Engineer: The surface this binder covers combines helices, strands and loops, with hydrophobic side chains set among charged ones. It belongs to a DUF177 domain-containing protein from Verrucomicrobiales, and the design is a helical minibinder of 84 residues.

The target sequence is: MNPFQFDIRNLPEDGKQISGTQPASFFALPEADSAKALSPLTYDLNIVRDDKDILVTGHLQATFGLECGRCLQRFDYQVDMADYQAEVPIEKETTMDLTDLVREDILLALPNFPRCEDGNVDPRDCPAEGHFDPTDEPVVNEEPGADGGVWNALDQLK

The starting binder is: SFEELLRSLEEAKRRRGSRGRRLEMVAAFRYFFRYTYYYYRFNPDYEIDIDELRERLIDLAREFGLEDMIDDIEDFIDILRRLQ

Here is the predicted structure of the unmutated complex.
Amino acid sequence: MNPFQFDIRNLPEDGKQISGTQPASFFALPEADSAKALSPLTYDLNIVRDDKDILVTGHLQATFGLECGRCLQRFDYQVDMADYQAEVPIEKETTMDLTDLVREDILLALPNFPRCEDGNVDPRDCPAEGHFDPTDEPVVNEEPGADGGVWNALDQLK
Amino acid sequence: SFEELLRSLEEAKRRRGSRGRRLEMVAAFRYFFRYTYYYYRFNPDYEIDIDELRERLIDLAREFGLEDMIDDIEDFIDILRRLQ
Repeated sequence: MNPFQFDIRNLPEDGKQISGTQPASFFALPEADSAKALSPLTYDLNIVRDDKDILVTGHLQATFGLECGRCLQRFDYQVDMADYQAEVPIEKETTMDLTDLVREDILLALPNFPRCEDGNVDPRDCPAEGHFDPTDEPVVNEEPGADGGVWNALDQLK
Repeated sequence: SFEELLRSLEEAKRRRGSRGRRLEMVAAFRYFFRYTYYYYRFNPDYEIDIDELRERLIDLAREFGLEDMIDDIEDFIDILRRLQ
């Protein structure tokens, strides 16, 4: 059922290959988060024990909708880790679950201050180019909506 | 606010798991960047000492072991300067 959970004692000497998909909900992004998972996680991983560590290698792929910090418009961003590598120490010789490892490494790969130029699915120039003058009038017709964007996140933050 | 960033970083510091702790700290910076940018974009009369903000953010990143975010902080500061 959970492809990332396994018993270390049953791990083959040359490793275990896992591949498949997980639903977009795998990323457990809060509703208020500006980032939205737009695709399933696609994974193709080898899990092998090396002494006191578990080595995970392979391919991770997922697509996210991000909001540009400059123009507030959304763009698609693909995380494509074709050479994913991770090393996890073994603390107990029992069941191990790599769910948090995979989720966290993918989310850590997202841009910290997203801009349209980060988009790698359908790249475009930022429509706010040349509008950094503080005296520029806000774009009234493009004010963030109630059901998305940073304004909703600010309103819901405690 | 900068105080909210500090509180979130201190809270994240107590979590177990190095990747999870790091993700929460990074998320706190991500939220701060977004909130601060929008606040000043839509409140142009509010003045801020951007040089002081830059120094405080870099100091926080070093304190919490996030030195690889300093380039992102510089990028954020550059964008914020263009609003002034």

Analyst: Every structure and outcome we discuss is computed, with none of it measured. Each variant carries one replacement and is compared with the parent, meaning the best design up to that point.

Engineer: What does p.Gly20Val do in the binder's second helix?

Analyst: Predicted affinity falls sharply. In the parent, the backbone of Gly20 hydrogen-bonds to target Glu104. Such a close approach may leave no room for a branched side chain, though the variant cannot be placed reliably enough to show a clash. Glycine stays.

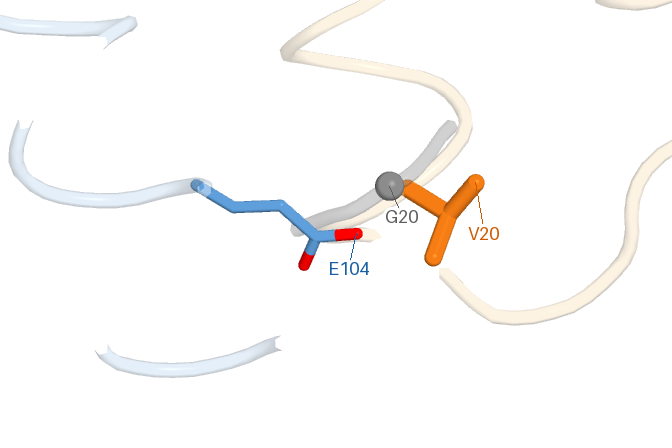
Replacement p.Gly20Val is overlaid on the parent's pose near target Glu104, with the old side chain gray, the new one orange and target residues blue. These views use one predicted model apiece and draw its polar contacts as dashes; the text counts only contacts that most of the models share.

Engineer: How about p.Asp72His, in the fourth helix?

Analyst: It is expected to hurt badly. Asp72 rests against target Asn112 and hydrogen-bonds to it, whereas the histidine variant has no dependable binding arrangement. Histidine can also form hydrogen bonds, so the site probably prefers aspartate's compact shape or negative charge.

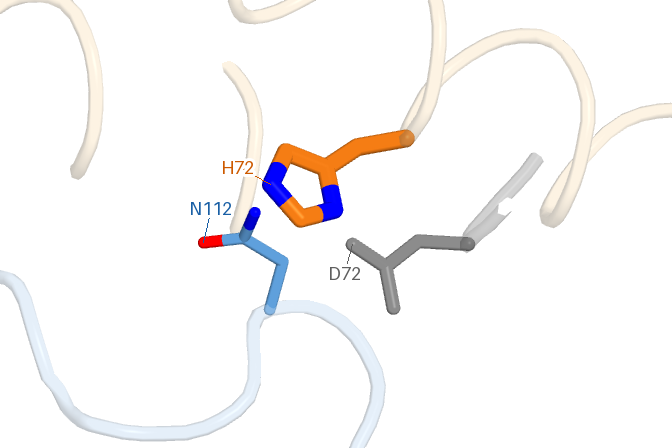
Replacement p.Asp72His is shown beside target Asn112.

Engineer: Back in the second helix, what happens with p.Arg30Met?

Analyst: The modelled interface deteriorates severely. Arg30 hydrogen-bonds to the backbone of target Leu107 and Leu110 and to Asn112, while lying against Leu110 and Asn112. Methionine is long and flexible too, but its side chain donates no hydrogen bonds, which may be why no convincing complex emerges.

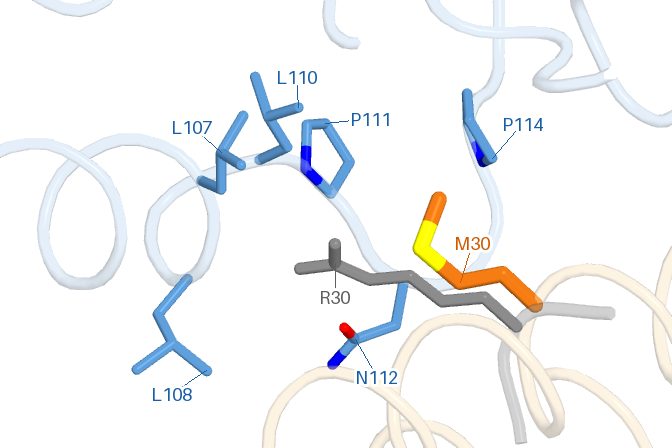
Replacement p.Arg30Met is overlaid on the parent's pose near target Leu107, Leu110 and Asn112.

Engineer: And p.Arg30Pro at the same position?

Analyst: That is predicted to be very harmful, and the binder's placement becomes uncertain. Proline cannot supply arginine's hydrogen bonds to the target backbone. It also tends to disrupt helices, which could add to the cost.

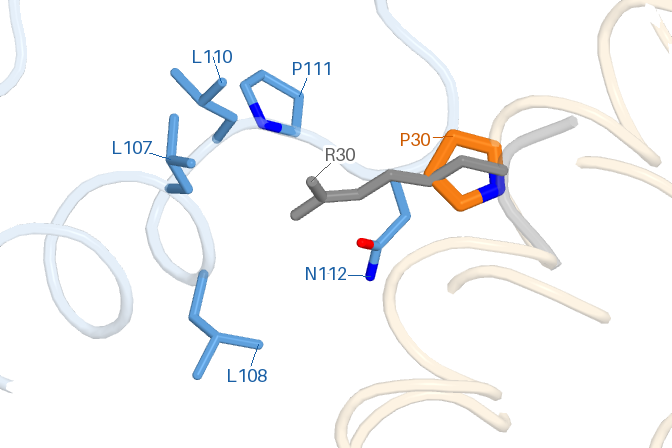
Replacement p.Arg30Pro is superimposed on the parent's pose by target Leu107, Leu110 and Asn112.

Engineer: What about an aromatic residue there, p.Arg30Tyr?

Analyst: Predicted affinity decreases steeply, again without a trustworthy pose. Tyrosine offers bulk and a hydroxyl, but lacks arginine's charged, spreading array of donors. Taken together, these replacements suggest that this array is what suits the target's backbone carbonyls. Arg30 stays.

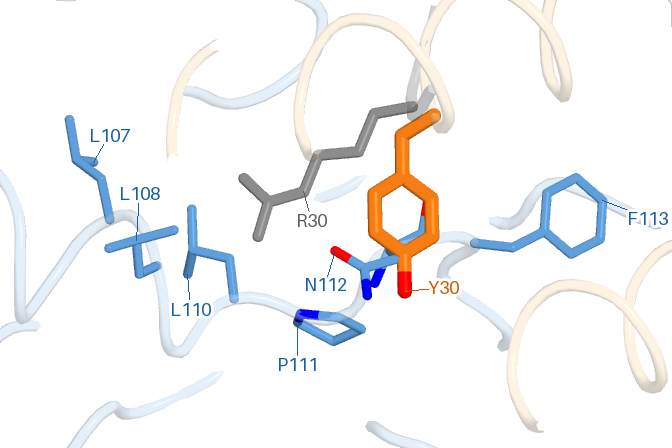
Replacement p.Arg30Tyr is laid over the parent's pose among target Leu107, Leu110, Asn112 and Phe113.

Engineer: One helical turn along, how does p.Arg34Leu fare?

Analyst: It is expected to hurt a great deal. Binder Arg34 forms a salt bridge with target Glu67 and touches target Ser34. The variant's own contacts are unresolved, but leucine offers nothing to a carboxylate, so leaving Glu67 without this polar partner is a plausible cause.

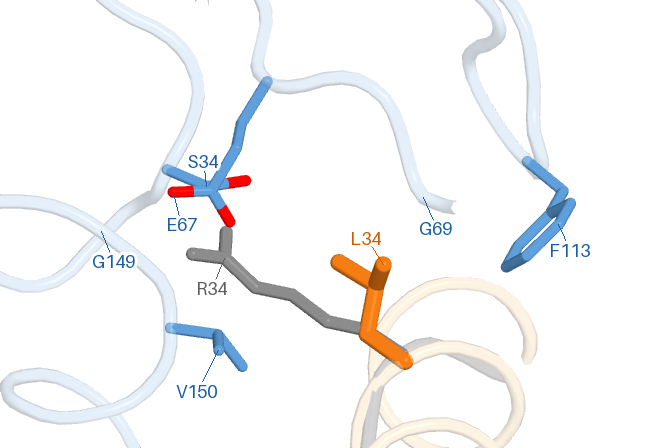
Replacement p.Arg34Leu is overlaid on the parent's pose near target Ser34 and Glu67.

Engineer: What does the polar replacement p.Gly20Asn give?

Analyst: A large fall in predicted affinity. The parent's backbone hydrogen bond to target Glu104 cannot be followed into this variant, which has no reliable placement. Since polar asparagine and nonpolar valine fare alike, I infer that glycine's small size or backbone freedom matters here.

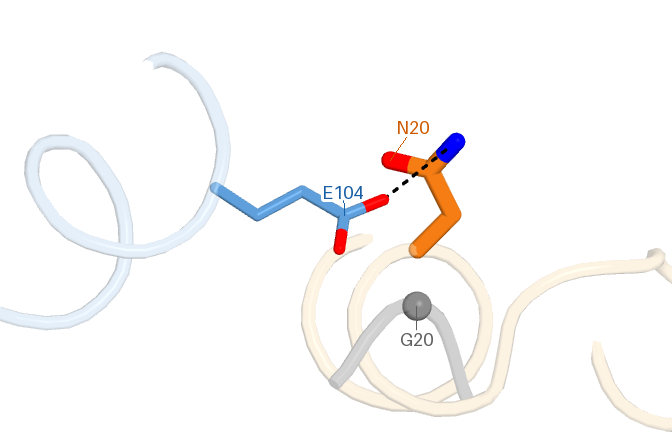
Replacement p.Gly20Asn appears next to target Glu104.

Engineer: And p.Met69Phe, in the fourth helix?

Analyst: The modelled interface deteriorates greatly. Met69 lies against target Asn112, the residue that binder Arg30 and Asp72 also engage. A rigid ring may fit that crowded spot less well than a flexible chain, although the resulting complex is too uncertain to tell. The starting design remains the parent.

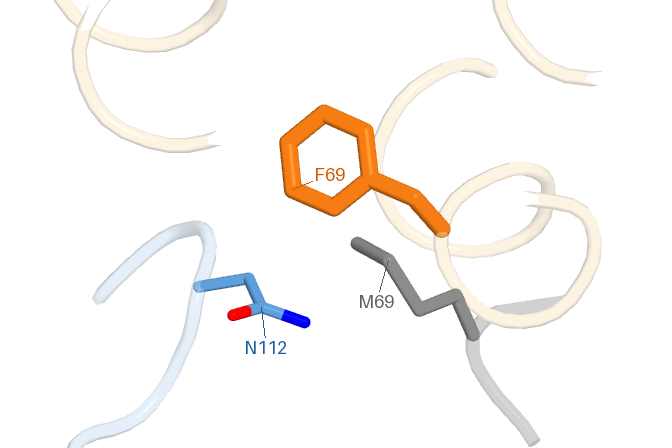
Replacement p.Met69Phe is drawn with target Asn112.

Engineer: What comes of p.Ala27Met, in the second helix?

Analyst: Predicted affinity rises. Ala27 has no consistent contact with the target, while methionine just grazes target Asp33 and the binder shifts its position. The longer side chain may fill spare room or favor the new seating, but so light a touch hardly explains the gain alone. This variant becomes the parent.

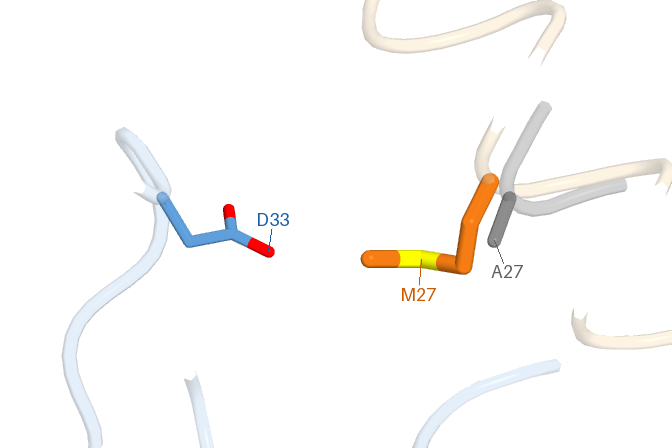
Replacement p.Ala27Met is shown near target Asp33, with the earlier binder laid onto the variant's pose.

Engineer: With Met27 in place, what about p.Tyr39Met, farther along that helix?

Analyst: It is predicted to be helpful. Neither tyrosine nor methionine keeps up any contact with the target here. The binder shifts again, and its Arg34 stops touching target Ser34, but the contacts do not explain the improvement. Met39 is carried forward alongside Met27.

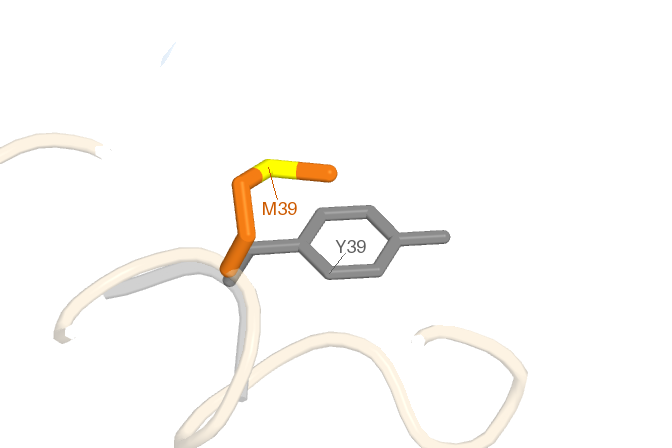
Replacement p.Tyr39Met is shown with the earlier binder laid onto the variant's pose and no target residue near enough to draw.

Engineer: How does p.Val26Trp, also in the second helix, compare with that parent?

Analyst: Predicted affinity decreases sharply. Val26 sits against target Leu108, whereas tryptophan contacts target Asn112 and hydrogen-bonds to it. Binder Arg30 gains a salt bridge with target Asp33 but loses its hydrogen bonds to the backbone of Leu107, Leu108 and Leu110. The large ring seems to displace that arginine, and new packing by binder Arg34 and Tyr37 does not compensate. Valine stays.

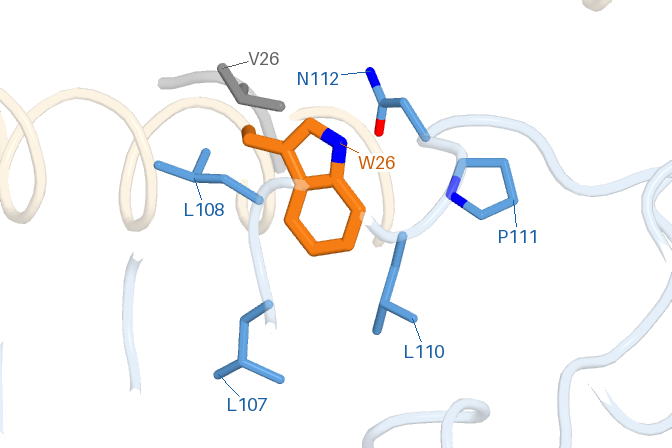
Replacement p.Val26Trp appears with target Leu107, Leu108, Leu110 and Asn112.

Engineer: What about p.Leu23Gly, a turn earlier?

Analyst: That is predicted to be highly harmful. Leu23 nestles against target Glu104, Leu107 and Leu108, while glycine only brushes Glu104 and Leu108. Binder Gly20 also loses its hydrogen bond and Tyr38 leaves target Leu72, although Tyr37 gains a hydrogen bond to the backbone of target Gly69. Lost hydrophobic packing is the likely cost, perhaps with a less stable helix. Leucine is kept.

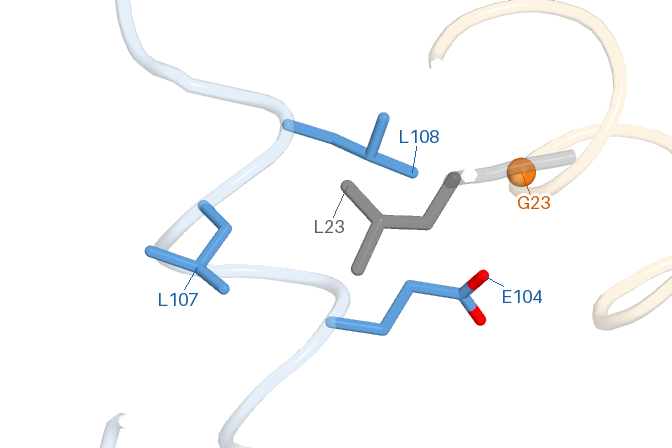
Replacement p.Leu23Gly is drawn among target Glu104, Leu107 and Leu108.

Engineer: And p.Ala28Thr, in the same helix?

Analyst: It is predicted to be harmless, with no clear benefit. Alanine skims target Leu154, and threonine instead leans on target Trp151. The hydrogen bond from binder Gly20 to target Glu104 disappears, which suggests that this bond alone does not account for the sensitivity of position 20. The parent keeps Ala28.

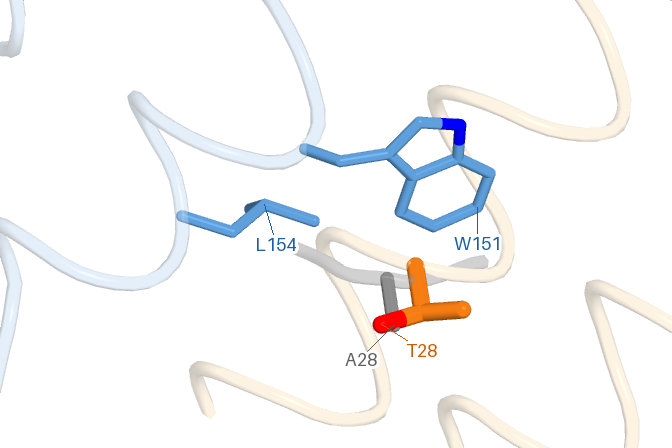
Replacement p.Ala28Thr is shown with target Trp151 and Leu154.

Engineer: Returning to binder position 34, what does p.Arg34His do?

Analyst: Predicted affinity is about unchanged. Histidine exchanges the salt bridge with target Glu67 for a hydrogen bond and fits against Glu67 and Pro144. Elsewhere, binder Glu11 comes near the similarly charged target Asp155. Set beside the leucine variant, this suggests that Glu67 needs a polar partner here, though not necessarily a salt bridge. Arg34 is retained.

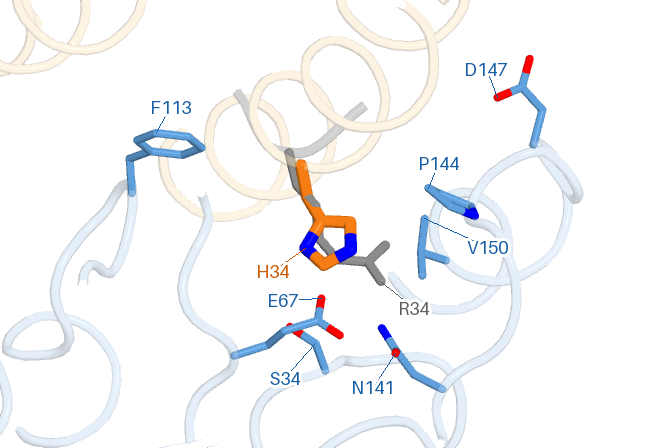
Replacement p.Arg34His appears near target Ser34, Glu67 and Pro144.

Engineer: In the fourth helix, what is the effect of p.Ile79Ala?

Analyst: The modelled interface improves. Ile79 contacts target Arg70, Phe113 and Arg115, and alanine keeps only Phe113. Binder Arg34 regains target Ser34 and Tyr37 meets target Leu72, while Arg30 gives up its hydrogen bond to the backbone of target Leu108. A smaller side chain may let the helix settle more comfortably beside the target's arginines. Ala79 is carried forward.

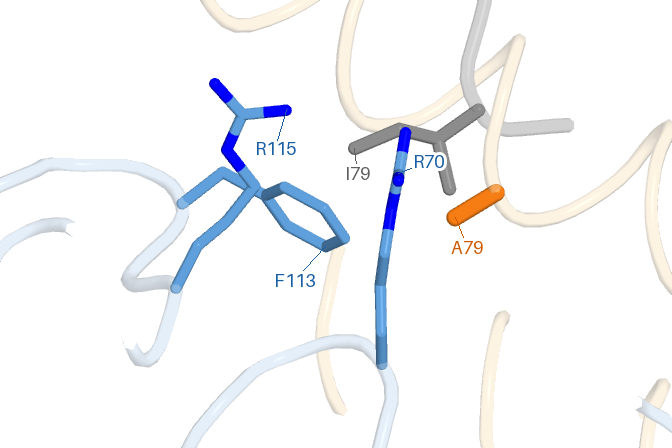
Replacement p.Ile79Ala is drawn with target Arg70, Phe113 and Arg115.

Engineer: Which design comes out best overall?

Analyst: The one combining p.Ala27Met, p.Tyr39Met and p.Ile79Ala. Its predicted affinity is far above that of the start, and its interface is modelled with confidence.

Its sequence is: SFEELLRSLEEAKRRRGSRGRRLEMVMAFRYFFRYTYYMYRFNPDYEIDIDELRERLIDLAREFGLEDMIDDIEDFIDALRRLQ

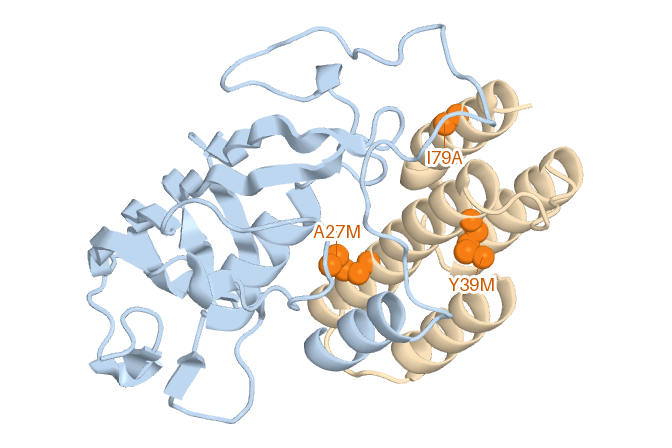
The whole final complex shows the target in pale blue and the binder in pale orange, with side chains that differ from the start as orange spheres.

Engineer: So what does this target want from a binder?

Analyst: The predictions favor a second helix that carries most of the interface. It needs glycine at 20 beside target Glu104, and moderately sized hydrophobic residues at 23 and 26 against the patch around target Leu108. Arginine at 30 bonds to the target backbone at Leu107 and Leu110, and a polar donor at 34, arginine or histidine, serves target Glu67. Binder Phe33, Tyr37, Tyr38 and Phe42 add aromatic packing, though no variant tests them.

In the fourth helix, the models prefer flexible Met69 and compact, acidic Asp72 around target Asn112, with a small residue at 79 against target Phe113. They also favor methionine at binder positions 27 and 39, for reasons that remain unclear.

They argue against adding a side chain like valine or asparagine at 20, stripping the one at 23, putting rings at 26, 69 or 72, or giving up the polar contacts at 30 and 34. Extra contacts are not expected to pay if they pull binder Arg30 away from the target backbone.